# An antibody Fv against the PRC barrel of RimM

The surface covered by this antibody lay on the PRC barrel domain of ribosome maturation factor RimM from Nitrosomonas europaea. It consisted mainly of a loop with an acidic residue at each end and an adjoining patch of hydrophobic side chains. All structures were computed, and every judgment of binding came from a prediction about the interface, with nothing measured.

Target: EDGYYWTDLIGISVVNMQGEPLGTVAGLFETGANDVLRVRLSGSSKDELIPFVDQVIRQVDLESRQITVDWELGY

Starting design: VH: EVQLVQSGAEVKKPGESLKISCKGSGYTPLLQEDGWVRQMPGKGLEWMGIIAYYFGTTRYSPSFQGQVTISADKSITTAYLQWSSLKASDTAMYYCARLDEGLNFAYWGQGTLVTVSS VL: DIVMTQTPLSSPVTLGQPASISCRSSQSLLRFRGRTRLSWLQQRPGQPPRLLIYDASNRASGVPDRFSGSGAGTDFTLKISRVEAEDVGVYYCMQGLDGSRTFGGGTKVEIK

Predicted complex (target, then binder):
Amino acid sequence: EDGYYWTDLIGISVVNMQGEPLGTVAGLFETGANDVLRVRLSGSSKDELIPFVDQVIRQVDLESRQITVDWELGY
Amino acid sequence: EVQLVQSGAEVKKPGESLKISCKGSGYTPLLQEDGWVRQMPGKGLEWMGIIAYYFGTTRYSPSFQGQVTISADKSITTAYLQWSSLKASDTAMYYCARLDEGLNFAYWGQGTLVTVSS
Amino acid sequence: DIVMTQTPLSSPVTLGQPASISCRSSQSLLRFRGRTRLSWLQQRPGQPPRLLIYDASNRASGVPDRFSGSGAGTDFTLKISRVEAEDVGVYYCMQGLDGSRTFGGGTKVEIK
């Protein structure tokens, strides 16, 4: 398998390394340095931008429809 | 209008360290990204790498991975290219370039000439 | 690693005549979402590079319409319909597929 179809990621649940839900994938887009995951935060109209790189994107599980990220919300 | 102004020419000896800069002015989008290009005397252009200011993430050309460090200080809209130990083969013109919203390098700095000789 | 091969290496041209520069990539530059990640740059003597063409065929802002780009997949062409003195310089193709970049070797356009 060469990777993920971006449309397969929309709506997938996003959790942190502690298993806490952050939100759901609202989009994925290209930039020059890395792709970026747009996550609609749970209970919010706000989106978080997360770099789609191996040190941050720890697991993509399409069967359970969950992405685990090593990410702290921007505080 | 976006402008990229690079630091001045450098004359160095092998083994010395060096950090050159590229300061941007004008429009500064949240996802600003700047890249570096080498041009050895009389030769073509070589891609070195790019940095995303917002995330601090970098992507290097395989030829330059581990050879240079690209960094940025977003508080002063400045990207850097750095060597820990220069070689004579690092003698070249170095350009910075900035991505526009379409991910095209529409803006270029004036170049920084680095000369490394005994 | 995507290899970009430009021909010719040098293109001496009489003023007012056309010039044509070829660029080939070792793999398709069509991105999954339909953009072709090929750019053309101009470098006049003593100057930094300047973006001419992006996405194979779109002229960058301020670029005269005598410059045109064409091609798809792996084969691309830059044409200058009538070469002017200010067009002297070296022209580079550059691929930008999937975050990586590589330049072609360059084509020098000069007046004969």

Binder residues are marked HC (heavy chain) or LC (light chain), and unmarked residues belong to the target. Numbering is sequential along each chain. Each variant was made from the template, the best design up to that point.

In the starting model, HC E33, HC I50, HC T57, HC R59 and HC L103 met the loop running from E30 to D35, while LC R31 and LC R37 formed salt bridges with it. HC L31 rested on F29, and HC F55 lay against V36, L49, P51 and W71.

## The acidic loop and the hydrophobic patch

The first variant, HC L103->E, scored far below the template. The leucine had packed against E30 and T31, whereas the variant could not be placed reliably on the target. A glutamate here would sit beside E30, so charge repulsion and lost packing were plausible causes.

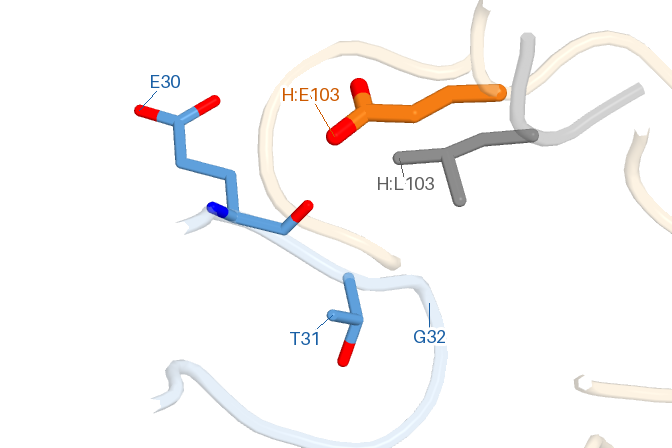
HC L103->E beside E30, T31 and G32, with the old side chain gray, the new one orange and target residues blue. Each close-up shows one of several predicted models, with close polar atoms joined by dashes; the discussion ignores those that don't recur across predictions.

HC F55->Y was predicted to destabilize the complex. Tyrosine adds only a hydroxyl, but a polar group can be costly to bury among residues such as V36, L49, P51 and W71. With no dependable model of the variant, this remained an inference.

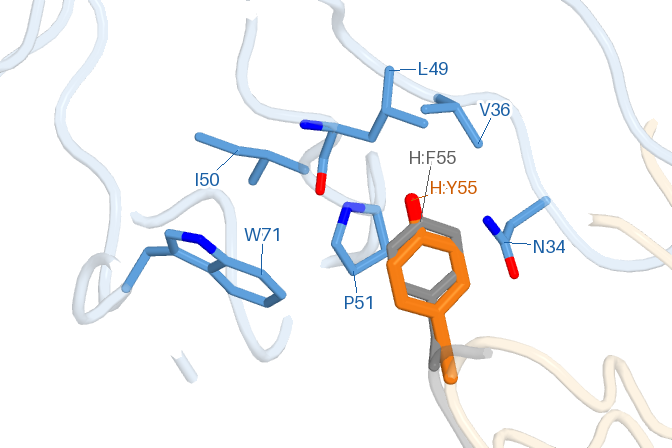
HC F55->Y among V36, L49, P51 and W71.

Together, HC L103->I and LC R101->L scored below the template. Isoleucine branches closer to the backbone than leucine and may have fitted less well against E30 and T31, while the arginine had only grazed G32. The binding mode was uncertain, and neither substitution could be blamed alone.

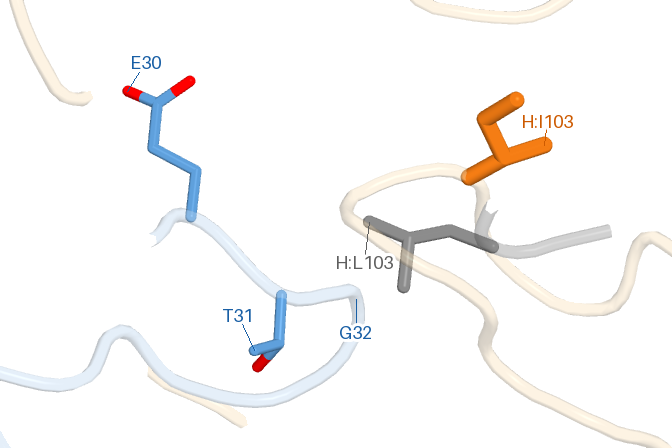
HC L103->I next to E30, T31 and G32.

LC G99->K scored above the template and was carried forward. Glycine had scarcely reached E30 and G32. The lysine formed salt bridges with both E30 and D35, hydrogen-bonded to the T31 backbone and lay along T31, A33 and N34. A long, positive side chain apparently suited this acidic loop well enough to outweigh the loss of the bridge between LC R37 and E30.

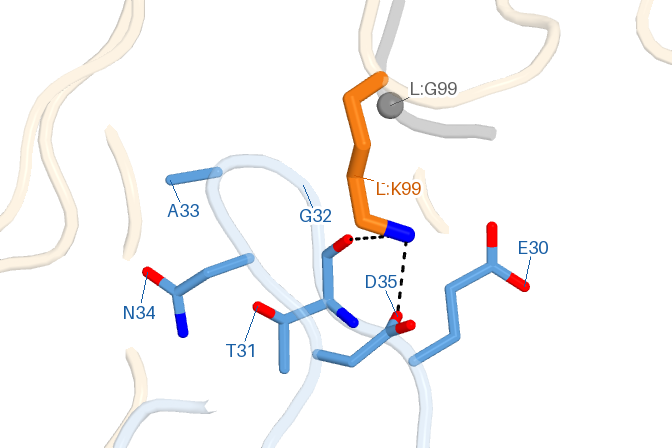
LC G99->K at the loop from E30 to D35.

## The middle of the loop and the rim

The pair HC I50->T and HC Y54->A was predicted to destabilize the complex. Isoleucine had covered G32 and A33, but the smaller threonine only brushed A33, and alanine gave up the tyrosine's faint contact with L49. HC F55 also lost contact with target I50. New packing by HC L30 on L49 and HC R59 on A33 seemingly failed to compensate.

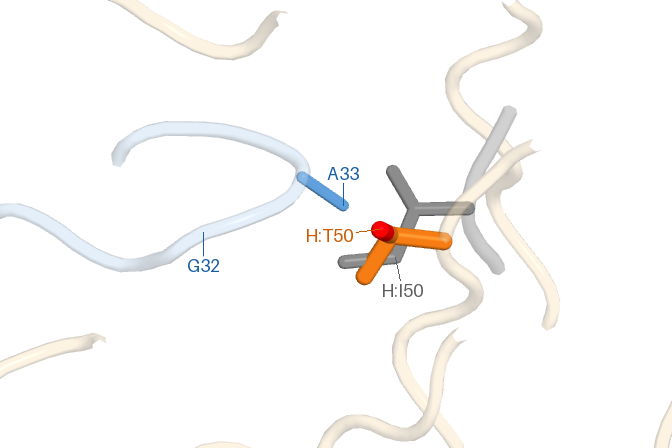
HC I50->T beside G32 and A33.

Combining HC L31->I with HC L103->E gave a variant that scored far below the template. HC L31 had touched F29 and L49, and HC L103 had touched E30 and T31, but no trustworthy arrangement emerged for their replacements. The glutamate had been very costly alone, so the isoleucine's effect could not be read.

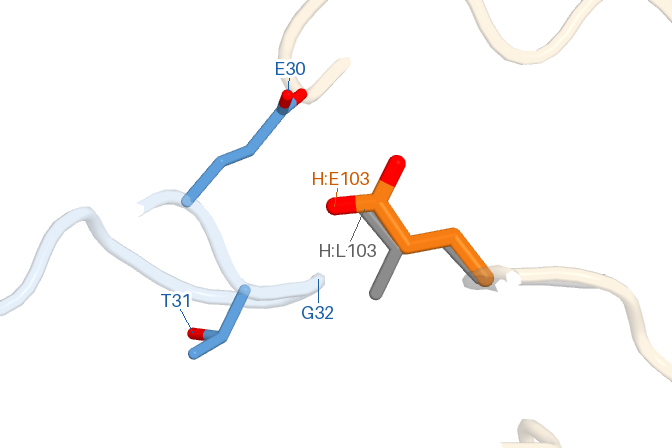
HC L103->E near E30, T31 and G32, laid onto the earlier design's pose.

LC F32->R scored level with the template and was not kept. A glancing contact with Y5 became an equally marginal one with E1. Elsewhere, LC R31 gained a salt bridge with D2 and HC Y54 settled on L49, showing that added contacts need not improve a prediction.

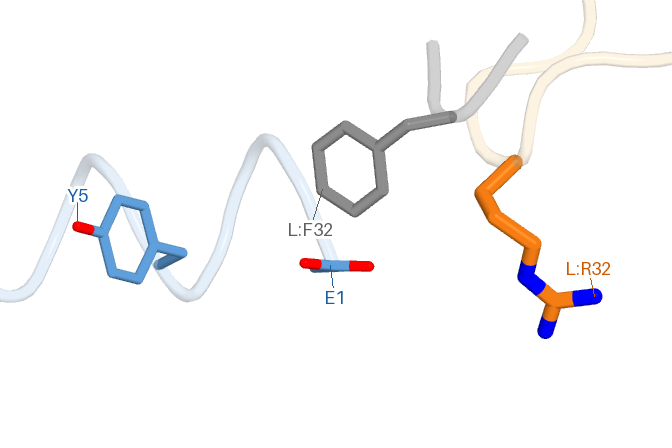
LC F32->R near E1 and Y5.

HC E33->F with LC R101->H was predicted to destabilize the complex greatly. The glutamate had hydrogen-bonded to T31 and to the backbone of G32 and A33, which a phenyl ring cannot do. That loss seemed a likelier cause than the change at LC R101, which had hardly met G32, but the substitutions were not separated and the variant had no reliable model.

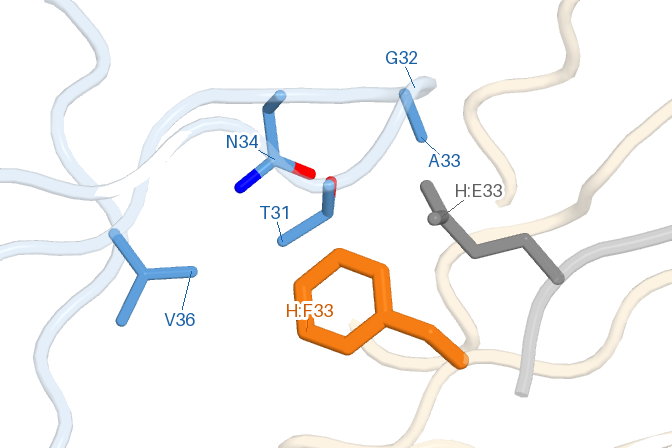
HC E33->F beside T31, G32, A33, N34 and V36.

## CDR-H2 between loop and patch

HC A52->L scored far above the template and replaced it. Alanine had only skimmed A33 and N34, whereas leucine packed against T31, probably filling spare room with nonpolar surface. HC Y54 also gained contact with L49, although LC K99 lost its bridge to E30.

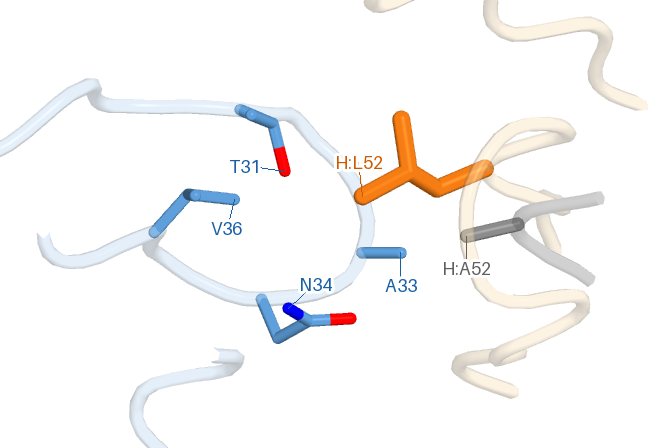
HC A52->L among T31, A33, N34 and V36.

At the same position, HC L52->H scored far below the new template. Histidine still met T31, but HC E33 lost its hydrogen bond to that residue, HC Y54 left L49, and HC F55 lost a backbone hydrogen bond to Y75. The return of the bridge from LC K99 to E30 did not rescue it. A rigid, polar ring may have suited this space less well than leucine.

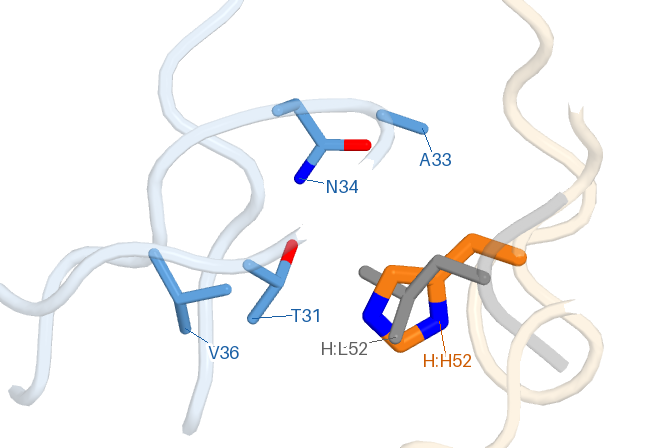
HC L52->H among T31, A33, N34 and V36.

Tried on this template, HC F55->Y was predicted to destabilize the complex severely. Tyrosine kept V36, P51 and W71 and hydrogen-bonded to the L49 backbone, but lost packing against L49, target I50 and Y75, along with the backbone bond to Y75. Accommodating the hydroxyl apparently cost more than the new bond returned.

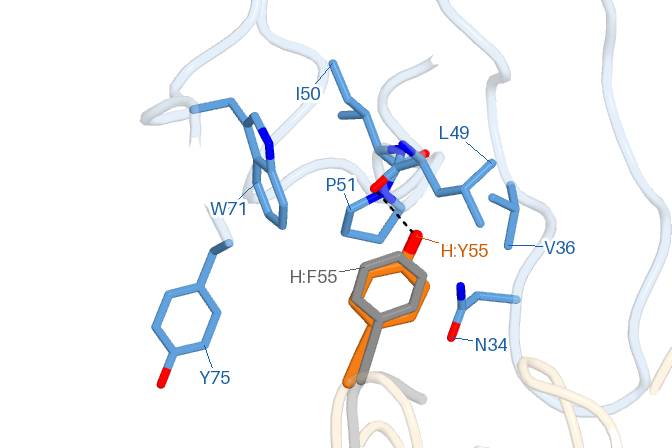
HC F55->Y with target residues V36, L49, I50, P51, W71 and Y75.

## The light-chain edge and the loop's polar contacts

LC D98->Q left the prediction essentially unchanged, and the template stayed. Neither side chain made lasting contact with the target.

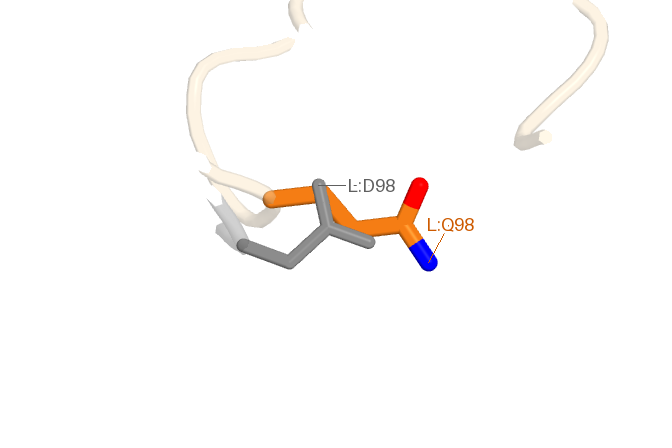
LC D98->Q, with no target residue close enough to be drawn.

HC E33->D with LC F32->G scored above the template, and both were carried forward. The shorter aspartate kept the backbone hydrogen bonds to G32 and A33 but lost the bond to T31, while glycine gave up packing on Y5. HC L31 gained T31 and V36, LC R37 regained its bridge to E30, and HC F55 lost its backbone bond to Y75. The loop may have seated more closely, but these mixed changes did not clearly explain the gain or assign it to either substitution.

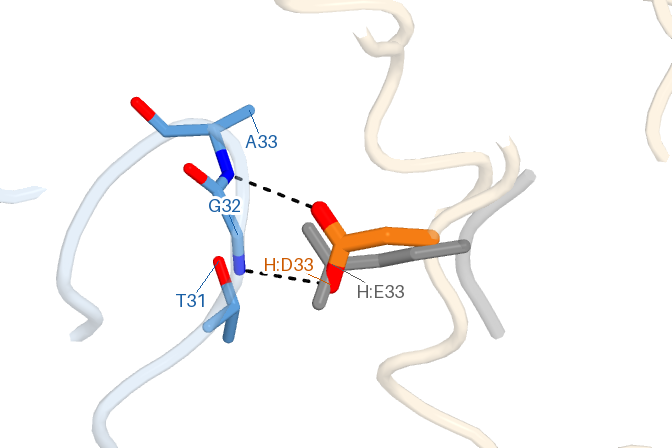
HC E33->D beside T31, G32 and A33.

A large destabilization was predicted for HC L52->R. Leucine's packing on T31 gave way to a complex that could not be modelled with confidence. Arginine was probably too long and polar for this space, despite the loop's acidity.

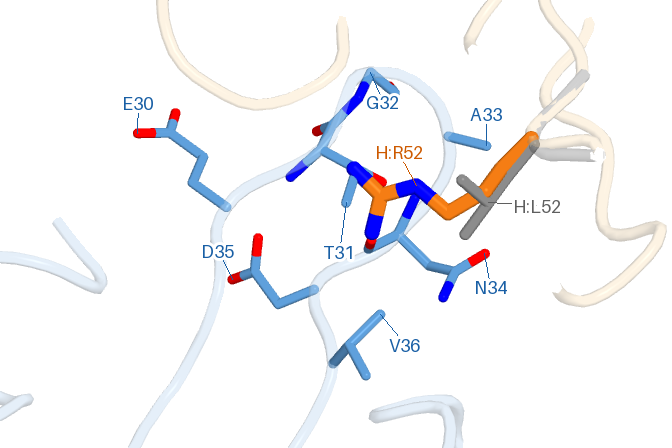
HC L52->R near E30 through V36, laid onto the earlier design's pose.

LC K99->L scored far below the template. Lysine had bridged E30 and D35 and bonded to the T31 backbone, and leucine can do neither. The variant's placement was uncertain, but the result suggested that the charged tip mattered more than bulk.

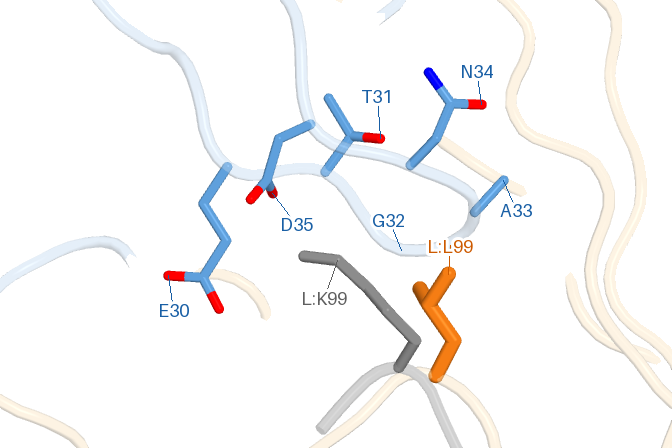
LC K99->L near E30 through D35, laid onto the earlier design's pose.

## What this surface wants from a binder

The best design carried HC E33->D, HC A52->L, LC F32->G and LC G99->K. It scored far above the start, with a confidently predicted interface.

Final design: VH: EVQLVQSGAEVKKPGESLKISCKGSGYTPLLQDDGWVRQMPGKGLEWMGIILYYFGTTRYSPSFQGQVTISADKSITTAYLQWSSLKASDTAMYYCARLDEGLNFAYWGQGTLVTVSS VL: DIVMTQTPLSSPVTLGQPASISCRSSQSLLRGRGRTRLSWLQQRPGQPPRLLIYDASNRASGVPDRFSGSGAGTDFTLKISRVEAEDVGVYYCMQGLDKSRTFGGGTKVEIK

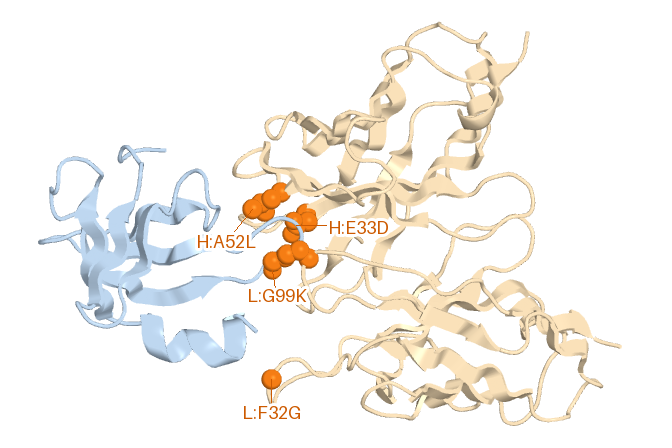
The whole final complex, with the target pale blue, the binder pale orange and side chains that differ from the start as orange spheres.

The predictions favored a binder that held the loop from E30 to D35 with both polar and nonpolar groups. Lysine at LC 99 paired with its acids, a carboxylate at HC 33 accepted hydrogen bonds from its backbone, and leucines at HC 52 and HC 103 packed around T31, with HC I50 over G32 and A33. On the hydrophobic patch, they preferred phenylalanine at HC 55.

They disfavored an acid at HC 103, histidine or arginine at HC 52, a ring hydroxyl at HC 55 and leucine at LC 99. Variants with an aromatic ring at HC 33, or smaller residues at HC 50 and HC 54, also fared poorly, though only paired substitutions tested these. The peripheral positions LC 32 and LC 98 tolerated the changes tried.